Designing a nanobody against holo-[acyl-carrier-protein] synthase

The binder covers a mostly helical surface of holo-[acyl-carrier-protein] synthase from an unclassified Candidatus Omnitrophota bacterium, along with a neighboring strand and loop. Aromatic and aliphatic side chains lie there among many charged ones. Every structure and binding outcome described here is computed, not measured.

Target sequence: MIIGTGIDIIEVSRVKKALDIWGDKFLNRVFTKRELSYANKKKFPHENLAARFACKEAVLKAFGDTRVGVNLKNIEVLNDSKGKPEVILHEEARRFANKNKLNKIIVSMSHTNNYAVSNAILWRNEY

Starting nanobody: QVQLVESGGGLVQPGRSLRLSCAASGYSFIGFYTAWYRQAPGKQRELVASIRHDGTINYADSVKGRFTISRDNGKNTVYLQMNSLKPEDTAVYYCNVLWGDYWGQGTQVTVSS

Predicted structure:
Amino acid sequence: MIIGTGIDIIEVSRVKKALDIWGDKFLNRVFTKRELSYANKKKFPHENLAARFACKEAVLKAFGDTRVGVNLKNIEVLNDSKGKPEVILHEEARRFANKNKLNKIIVSMSHTNNYAVSNAILWRNEY
Amino acid sequence: QVQLVESGGGLVQPGRSLRLSCAASGYSFIGFYTAWYRQAPGKQRELVASIRHDGTINYADSVKGRFTISRDNGKNTVYLQMNSLKPEDTAVYYCNVLWGDYWGQGTQVTVSS
Repeated sequence: MIIGTGIDIIEVSRVKKALDIWGDKFLNRVFTKRELSYANKKKFPHENLAARFACKEAVLKAFGDTRVGVNLKNIEVLNDSKGKPEVILHEEARRFANKNKLNKIIVSMSHTNNYAVSNAILWRNEY
Repeated sequence: QVQLVESGGGLVQPGRSLRLSCAASGYSFIGFYTAWYRQAPGKQRELVASIRHDGTINYADSVKGRFTISRDNGKNTVYLQMNSLKPEDTAVYYCNVLWGDYWGQGTQVTVSS
């Protein structure tokens, strides 16, 4: 059954401006090294990073009001061999998922030049 | 350089109000995520209120209905309006951005008879 949903949208220009001003400080606070490596190989790295930021926010919203101690790097958004996005939870986020018996996180991401949007669905099997 | 400056703290009697401000110089991440934390003597720092990049607001249960967070992106400033103050609200209040990595210096709030 679905135990949570979240959606987030962000202007790509806000992510680009943060990168222009803060560079590595912004990147290293929000993204894992694996996420940065994947995005840097893409034709549109700012849009890809913005979509991943929105995805992390969507997952956090789907968890509800549990934000204390959750670092956005603990919600890692990678791609499988087919290019489909998948979420890997670390540390506090993984512990929260285990406490709530979370079986699956399903995410989808999309972007234009100007906006990135992501959603997340939290699924728990009944048995 | 970006700096966060908290202000508006002080000594007040129970039932009174204070308004805290967190101002950033230059471009800041206040528009992405800003939170107020507090730390009482001998206690761990705790989240009081937060506001996300899309304006989503969250409050700790202990302050819900009494405290209000707001943000003015044009002024790079986040506010915490604290009404109906209680002695247990006594703490140093900190403004924070980007989920814990950027902190201000803190402002003392003391609620005492």

Residues are numbered sequentially along each chain, not by an antibody scheme. Changes are always in the binder, and target residues are marked as such. Each step modifies the template, the best design up to that point, and is compared with it.

1. Q: Would the variant with T34S in CDR1 and W99K in CDR3 be a stronger or a weaker candidate for binding?
A: Much weaker, the prediction suggests. In the template, W99 rests against target F53 and L72, while T34 has no lasting contact. The variant cannot be placed reliably on the target. Putting a charge where an indole meets hydrophobic groups is a plausible cause, but the two changes are not separated.

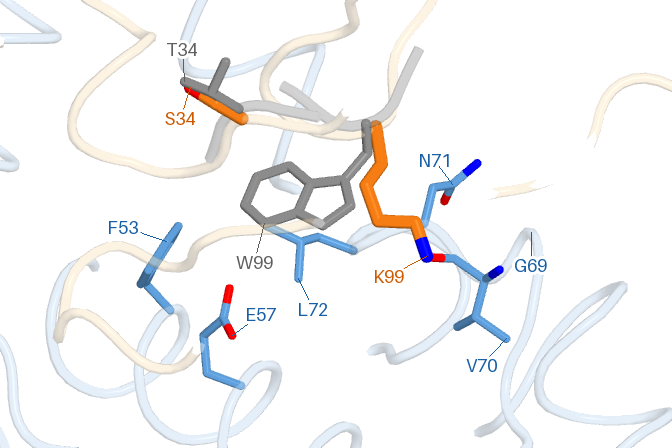
W99K and T34S near target F53, E57 and L72, with old side chains in gray, new ones in orange and target residues in blue. Throughout, dashed lines are the polar contacts of just the one model drawn; the text follows the consensus of the predictions, so the two can differ.

2. Q: Should I expect D54T, in CDR2, to boost binding?
A: No, expect a steep decline. D54 forms a salt bridge with target K61 but also sits near the like charge of target D8. Threonine removes attraction and repulsion alike, and the model finds no dependable pose. This step alone cannot tell whether the lost charge or the new branched shape is responsible.

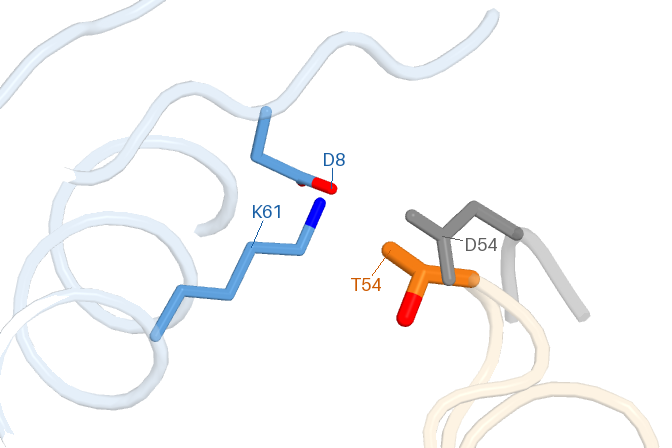
D54T beside target D8 and K61.

3. Q: How does Y27D in CDR1, paired with H53Y in CDR2, fare against the template?
A: It is predicted to fare far worse. Y27 lies along target K17 and I21. Binder H53 hydrogen-bonds to target D8 and R14 while fitting against target I10, F53 and E57. Aspartate offers little nonpolar surface and tyrosine needs more room than histidine, so either could explain why no convincing complex emerges.

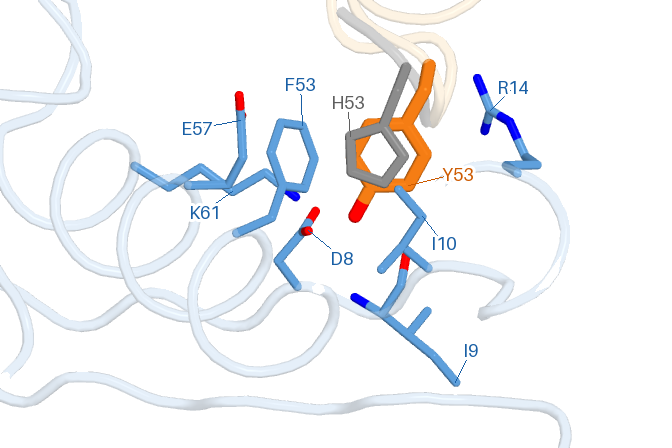
H53Y among target D8, I10, R14, F53 and E57, with the variant laid onto the earlier pose.

4. Q: If the binder carried D54L, would its binding get stronger?
A: No, predicted binding stays about the same, and the template keeps D54. Leucine gives up the salt bridge to target K61, escapes the repulsion from target D8 and settles against target I9. W99 also picks up target V30. These gains seem to offset the loss, so lost charge alone is unlikely to explain step 2.

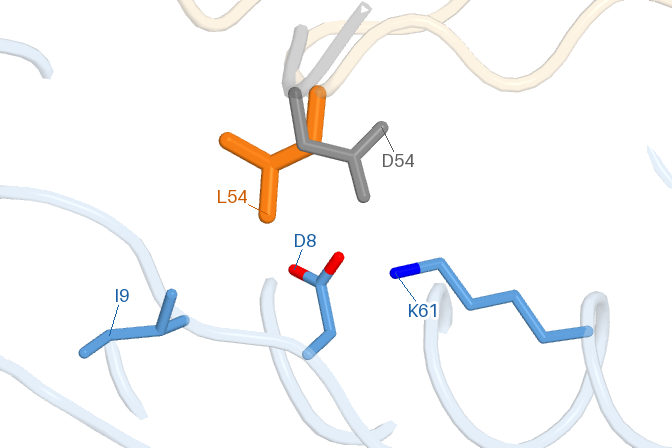
D54L beside target D8, I9 and K61.

5. Q: Would ordering F29H with G31K, both in CDR1, give me a better binder than I have now?
A: No, a much worse one by prediction. Binder F29 leans on target W22 and F26, and the backbone of G31 hydrogen-bonds to target R14. The variant has no trustworthy pose. A long, positive lysine beside that arginine may be unwelcome, though the more polar ring at 29 could also contribute.

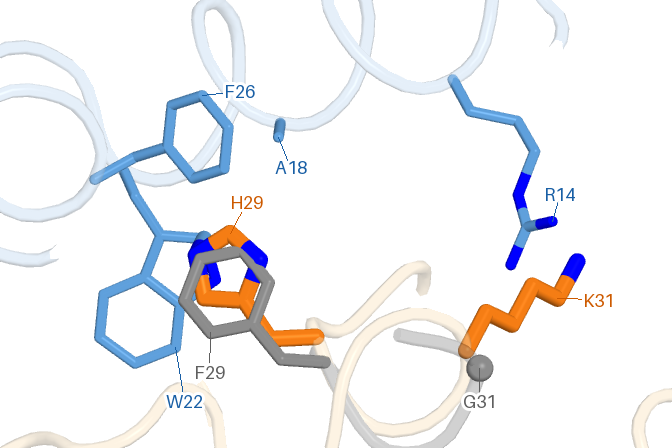
F29H and G31K near target R14, A18, W22 and F26.

6. Q: Would S28T, in CDR1, hurt the binder's grip?
A: No, it is predicted to improve it, and S28T enters the template. Serine has no steady partner here, whereas threonine, larger by a methyl group, grazes target I21. A little added nonpolar contact may help, but so light a touch hardly explains the gain.

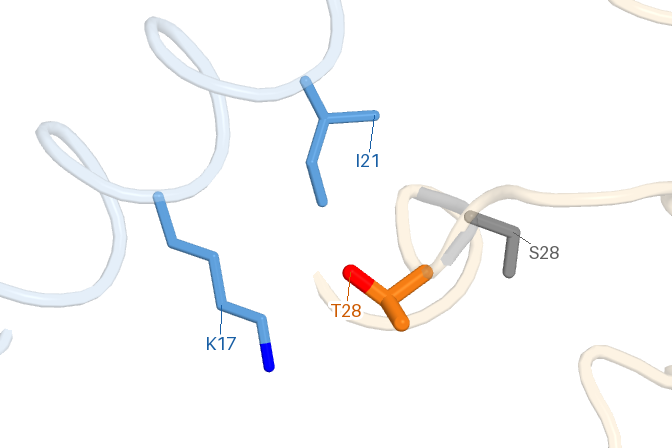
S28T near target K17 and I21.

7. Q: Would T28S with F29D be a stronger or a weaker candidate?
A: Stronger, according to the model, and this becomes the template. D29 abandons the phenylalanine's contacts with target W22 and F26 and forms a salt bridge with target R14. S28 trades the touch on target I21 for a hydrogen bond to target K17. The pose shifts: Y27 lies against target K17, V97 meets target W22, and binder R71 comes near the like charge of target R14. G31 and H53 each lose a hydrogen bond to that arginine, and F32 leaves target F26. Since T28S restores the original serine, F29D is the only difference from the start and accounts for the gain over it, probably by complementing this basic patch.

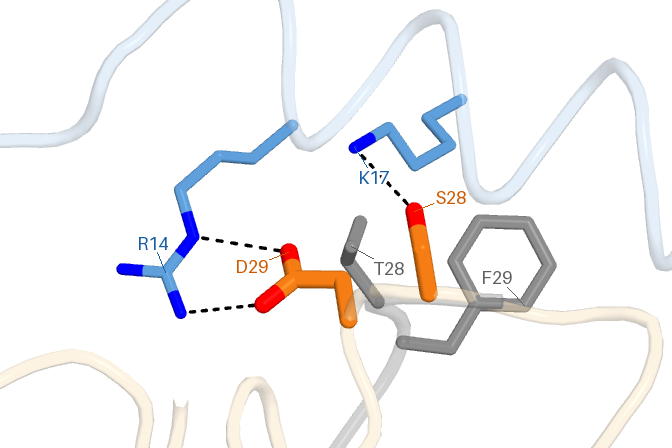
F29D and T28S near target R14 and K17, with the old binder laid onto the new pose.

8. Q: Should I expect G26D, in CDR1, to boost binding?
A: No, expect a large decline. Like the glycine, the aspartate only brushes target I21, and it finds no charged partner. Y27 loses target K17, and the backbone of L98 loses a hydrogen bond to target R29. Glycine may allow a loop shape that aspartate disfavors.

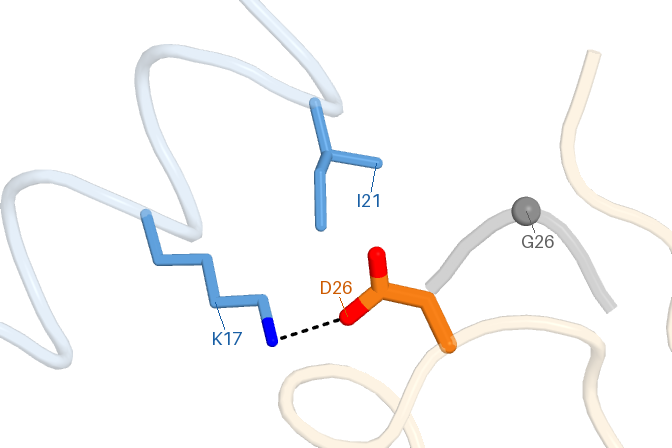
G26D near target K17 and I21, with the old binder laid onto the new pose.

9. Q: How does G31M compare with the template?
A: It fares far worse in the prediction. G31 lightly touches target R14, while methionine makes no lasting contact. D29 gains a salt bridge to target K17, but Y27 and S28 lose that lysine and F32 loses target I10. A long side chain here seems to unsettle CDR1, which would also fit G31K in step 5.

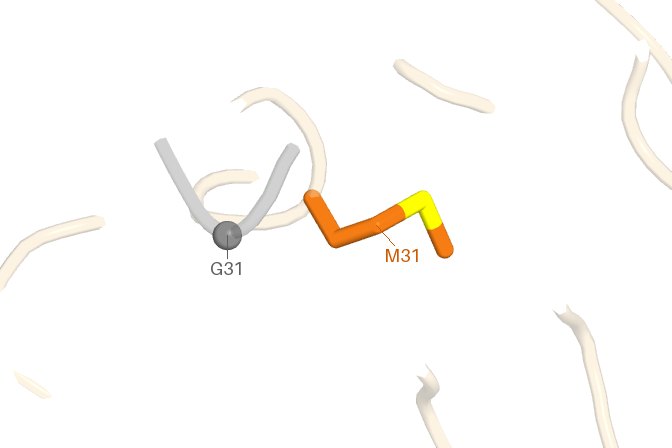
G31M, with no target residue close enough to be drawn.

10. Q: If the binder carried D29T and Y33P in CDR1, would binding get stronger?
A: No, it is expected to weaken sharply. The salt bridge from D29 to target R14 disappears, as does the faint contact of Y33 with target E57, and neither replacement finds a partner. Y27 and S28 let go of target K17, F32 loses target I10 and meets target W22, and W99 reaches target I10 and R14. The lost charge, proline's constraint on the backbone, or both may be responsible.

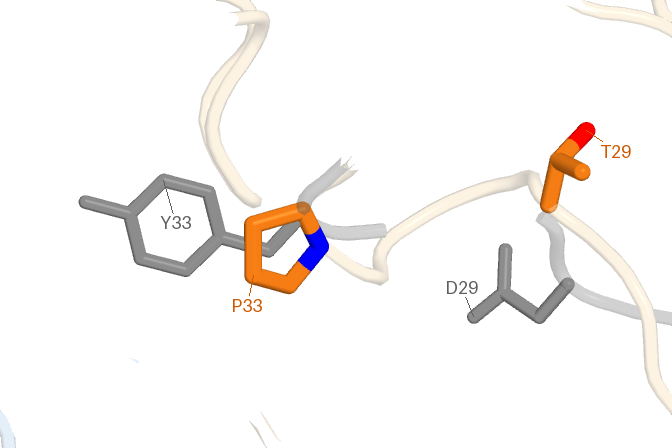
D29T and Y33P, with the old binder laid onto the new pose and no target residue close enough to be drawn.

11. Q: Would ordering H53R with Y59F, both in CDR2, give me a better binder?
A: No, the model points to a far worse one and cannot settle on a pose. H53 hydrogen-bonds to target D8 and nestles against target I10, F53 and E57, whereas Y59 has no steady contact. Suspicion therefore falls on the arginine, which may be too long for the site, although this pair does not isolate it.

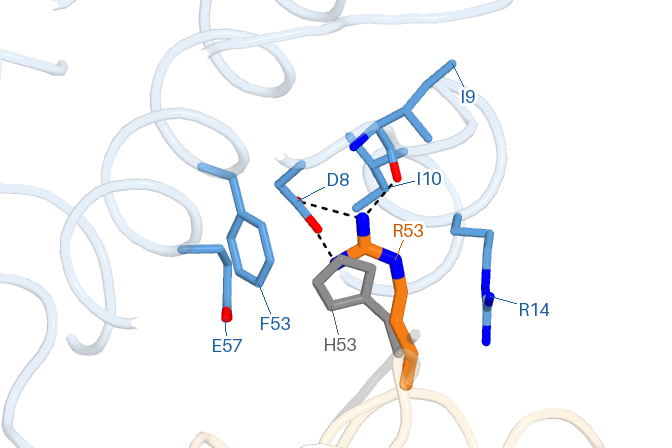
H53R among target D8, I10, R14, F53 and E57.

12. Q: Would D54Y hurt the binder's grip?
A: Yes, it is predicted to weaken binding. Tyrosine lies against target I9 and hydrogen-bonds to target E11, but the salt bridge to target K61 goes, as does the backbone hydrogen bond from H53 to target R14. Leucine reaches target I9 without that second loss, albeit in an earlier template, so the larger ring may be displacing its neighbor.

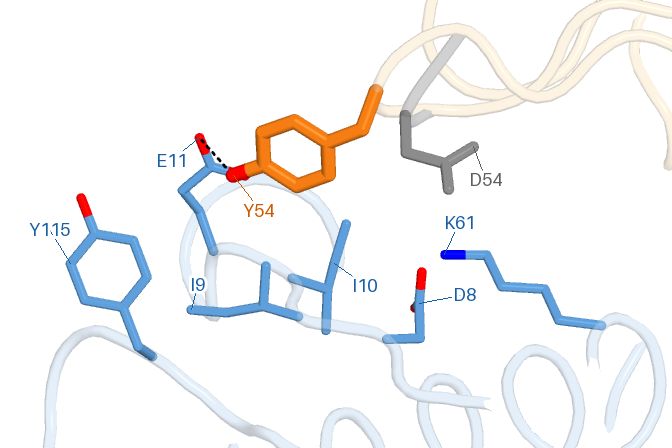
D54Y near target D8, I9, E11 and K61.

13. Q: Would T56S in CDR2, with W99R in CDR3, be a stronger or a weaker candidate?
A: Weaker, the model suggests. In this template W99 lies against target A18, W22, F26 and R29. In a shifted pose, the arginine instead forms a salt bridge with target E57 and runs along target L60, N71 and L72. S56 loses the threonine's slight contact with target K61. G31, F32 and R52 gain contacts, but Y27 and S28 lose target K17, and H53 loses its backbone bond to target R14. The new salt bridge may not repay the lost aromatic packing, though T56S could share the blame.

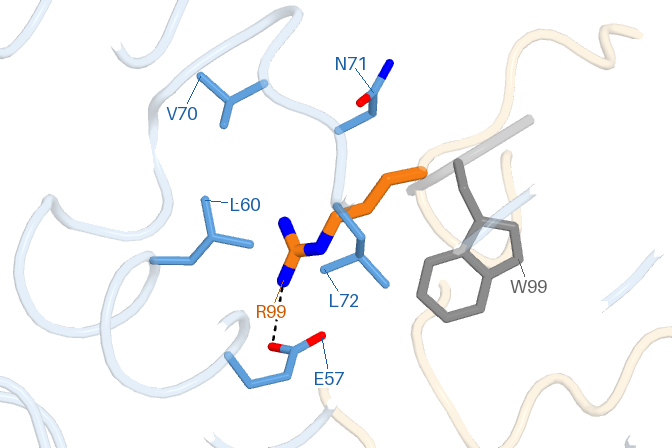
W99R near target E57, L60, N71 and L72, with the old binder laid onto the new pose.

14. Q: Should I expect Y59L in CDR2, with D101S in CDR3, to boost binding?
A: Yes, a boost is likely, and both changes join the template. D101, which forms a salt bridge with target R29 in the starting design, by now only skims it. Serine tucks against target K25 and hydrogen-bonds to its backbone, a close approach that suits a small hydroxyl side chain. Neither residue at 59 engages the target, so serine is the likelier contributor, though it is not tested alone.

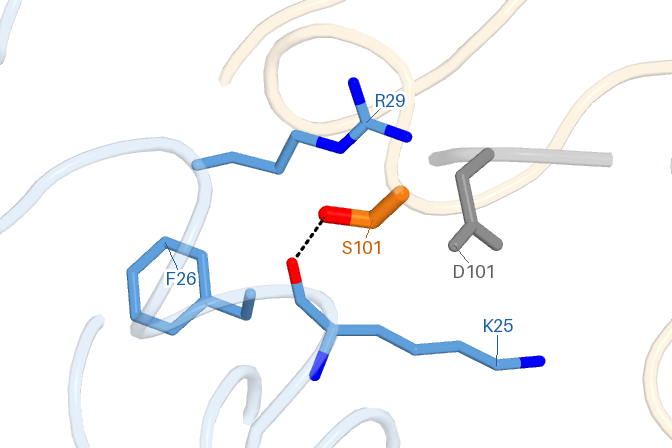
D101S near target K25, F26 and R29, with the old binder laid onto the new pose.

15. Q: How does H53K fare against the template?
A: Far worse, as modelled, with no reliable placement on the target. Lysine might seem suited to target D8 and E57, but histidine both hydrogen-bonds to the former and presents a compact ring to target I10 and F53. Apparently a flexible positive chain cannot do both jobs. This single change supports the suspicions about position 53 in steps 3 and 11.

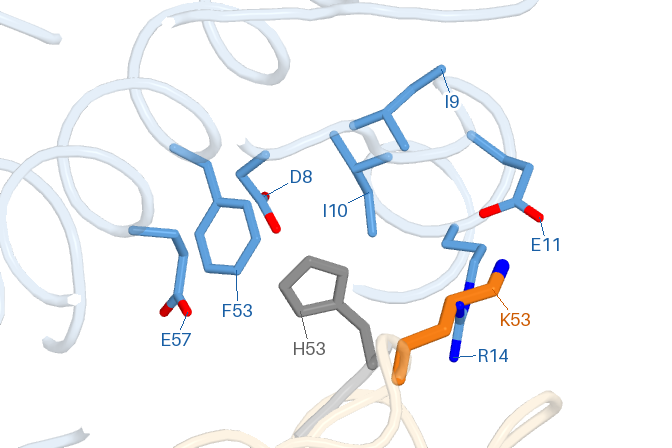
H53K among target D8, I10, R14, F53 and E57.

16. Q: If the binder carried T34S and S101D, would binding get stronger?
A: No, the prediction is that it weakens greatly. Aspartate gives up the serine's hold on target K25 for a glancing contact with target R29, and Y27 loses target K17. This fits the reading of step 14. Position 34 stays out of contact, but T34S appears in step 1 as well and could carry a cost of its own.

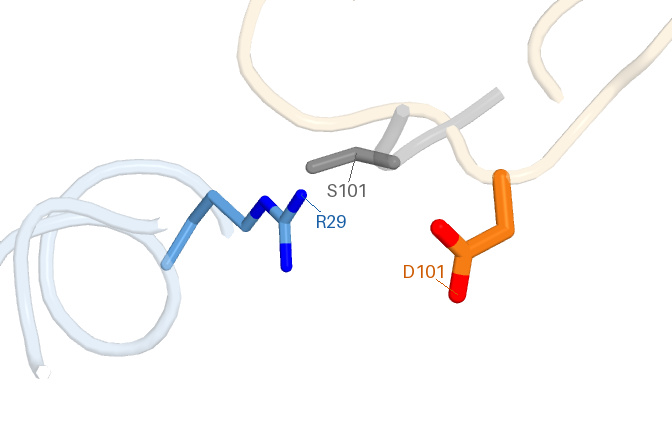
S101D near target R29, with the old binder laid onto the new pose.

17. Q: Would ordering Y27K give me a better binder?
A: No, expect a much worse one. The tyrosine spreads across target K17, I21 and W22, whereas lysine just grazes the first two. S28 loses its hydrogen bond to target K17, although Y102 gains contact with target K25. Lysine lacks the broad ring and brings positive charge to a basic helix, and both probably count against it.

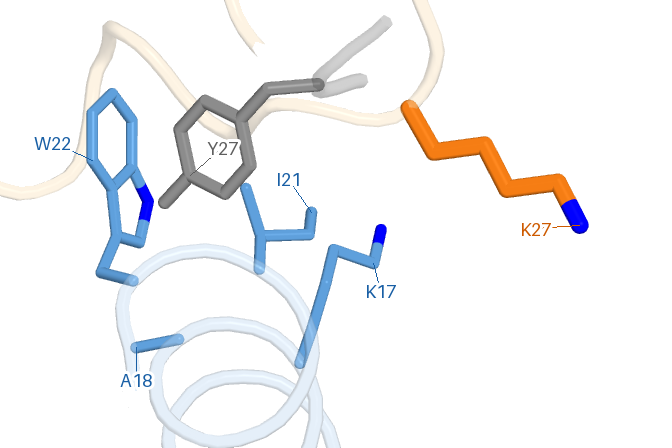
Y27K beside target K17, A18, I21 and W22.

18. Q: Would Y27K together with I57L, in CDR2, hurt the binder's grip?
A: Yes, predicted binding falls steeply. K27 keeps only a faint contact with target I21, and L57 loses the isoleucine's light touch on target T66. Also gone are the S28 hydrogen bond to target K17, the D29 salt bridge to target R14 and the packing of S101 against target K25. Y27K alone causes a large drop, so this shows only that I57L does not rescue it.

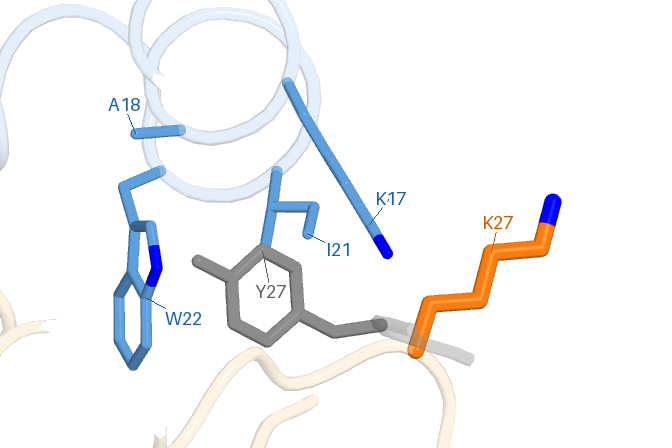
Y27K near target K17, A18, I21 and W22.

The best design overall is the template from step 14, carrying F29D, Y59L and D101S. It is predicted to bind far better than the start, with moderate confidence in its modelled interface.

Final nanobody: QVQLVESGGGLVQPGRSLRLSCAASGYSDIGFYTAWYRQAPGKQRELVASIRHDGTINLADSVKGRFTISRDNGKNTVYLQMNSLKPEDTAVYYCNVLWGSYWGQGTQVTVSS

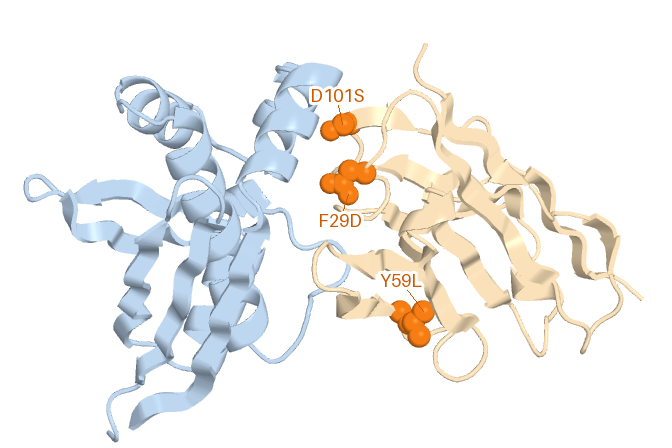
The final complex, with the target in pale blue, the binder in pale orange and side chains that differ from the start as orange spheres.

What does this target want from a binder? The predictions favor aromatic and aliphatic side chains over its nonpolar surface. In the final model, Y27 covers target K17, I21 and W22, and F32 sits among target I10, R14, V15, A18, F26 and F53. L98 meets target A18, W22 and F26, while W99 meets target V30, F53 and L72. F32 and L98 are never varied, so their importance is inferred from contacts alone.

Around these, the predictions favor compact polar partners: aspartate at 29 for target R14, histidine at 53 for target D8 and, probably, serine at 101 for the backbone of target K25. S28 hydrogen-bonds to target K17, and R52 pairs with target E57. At 54, aspartate facing target K61 and leucine facing target I9 do about equally well in the starting design.

They disfavor replacing the glycines at 26 and 31, putting lysine at 27 or 53, and putting threonine or tyrosine at 54. Positive residues at 99 also fare poorly, though they are tried only alongside other changes. A new salt bridge or hydrogen bond is not enough by itself, and variants that loosen the hold of Y27 and S28 on target K17 are consistently predicted to bind less well.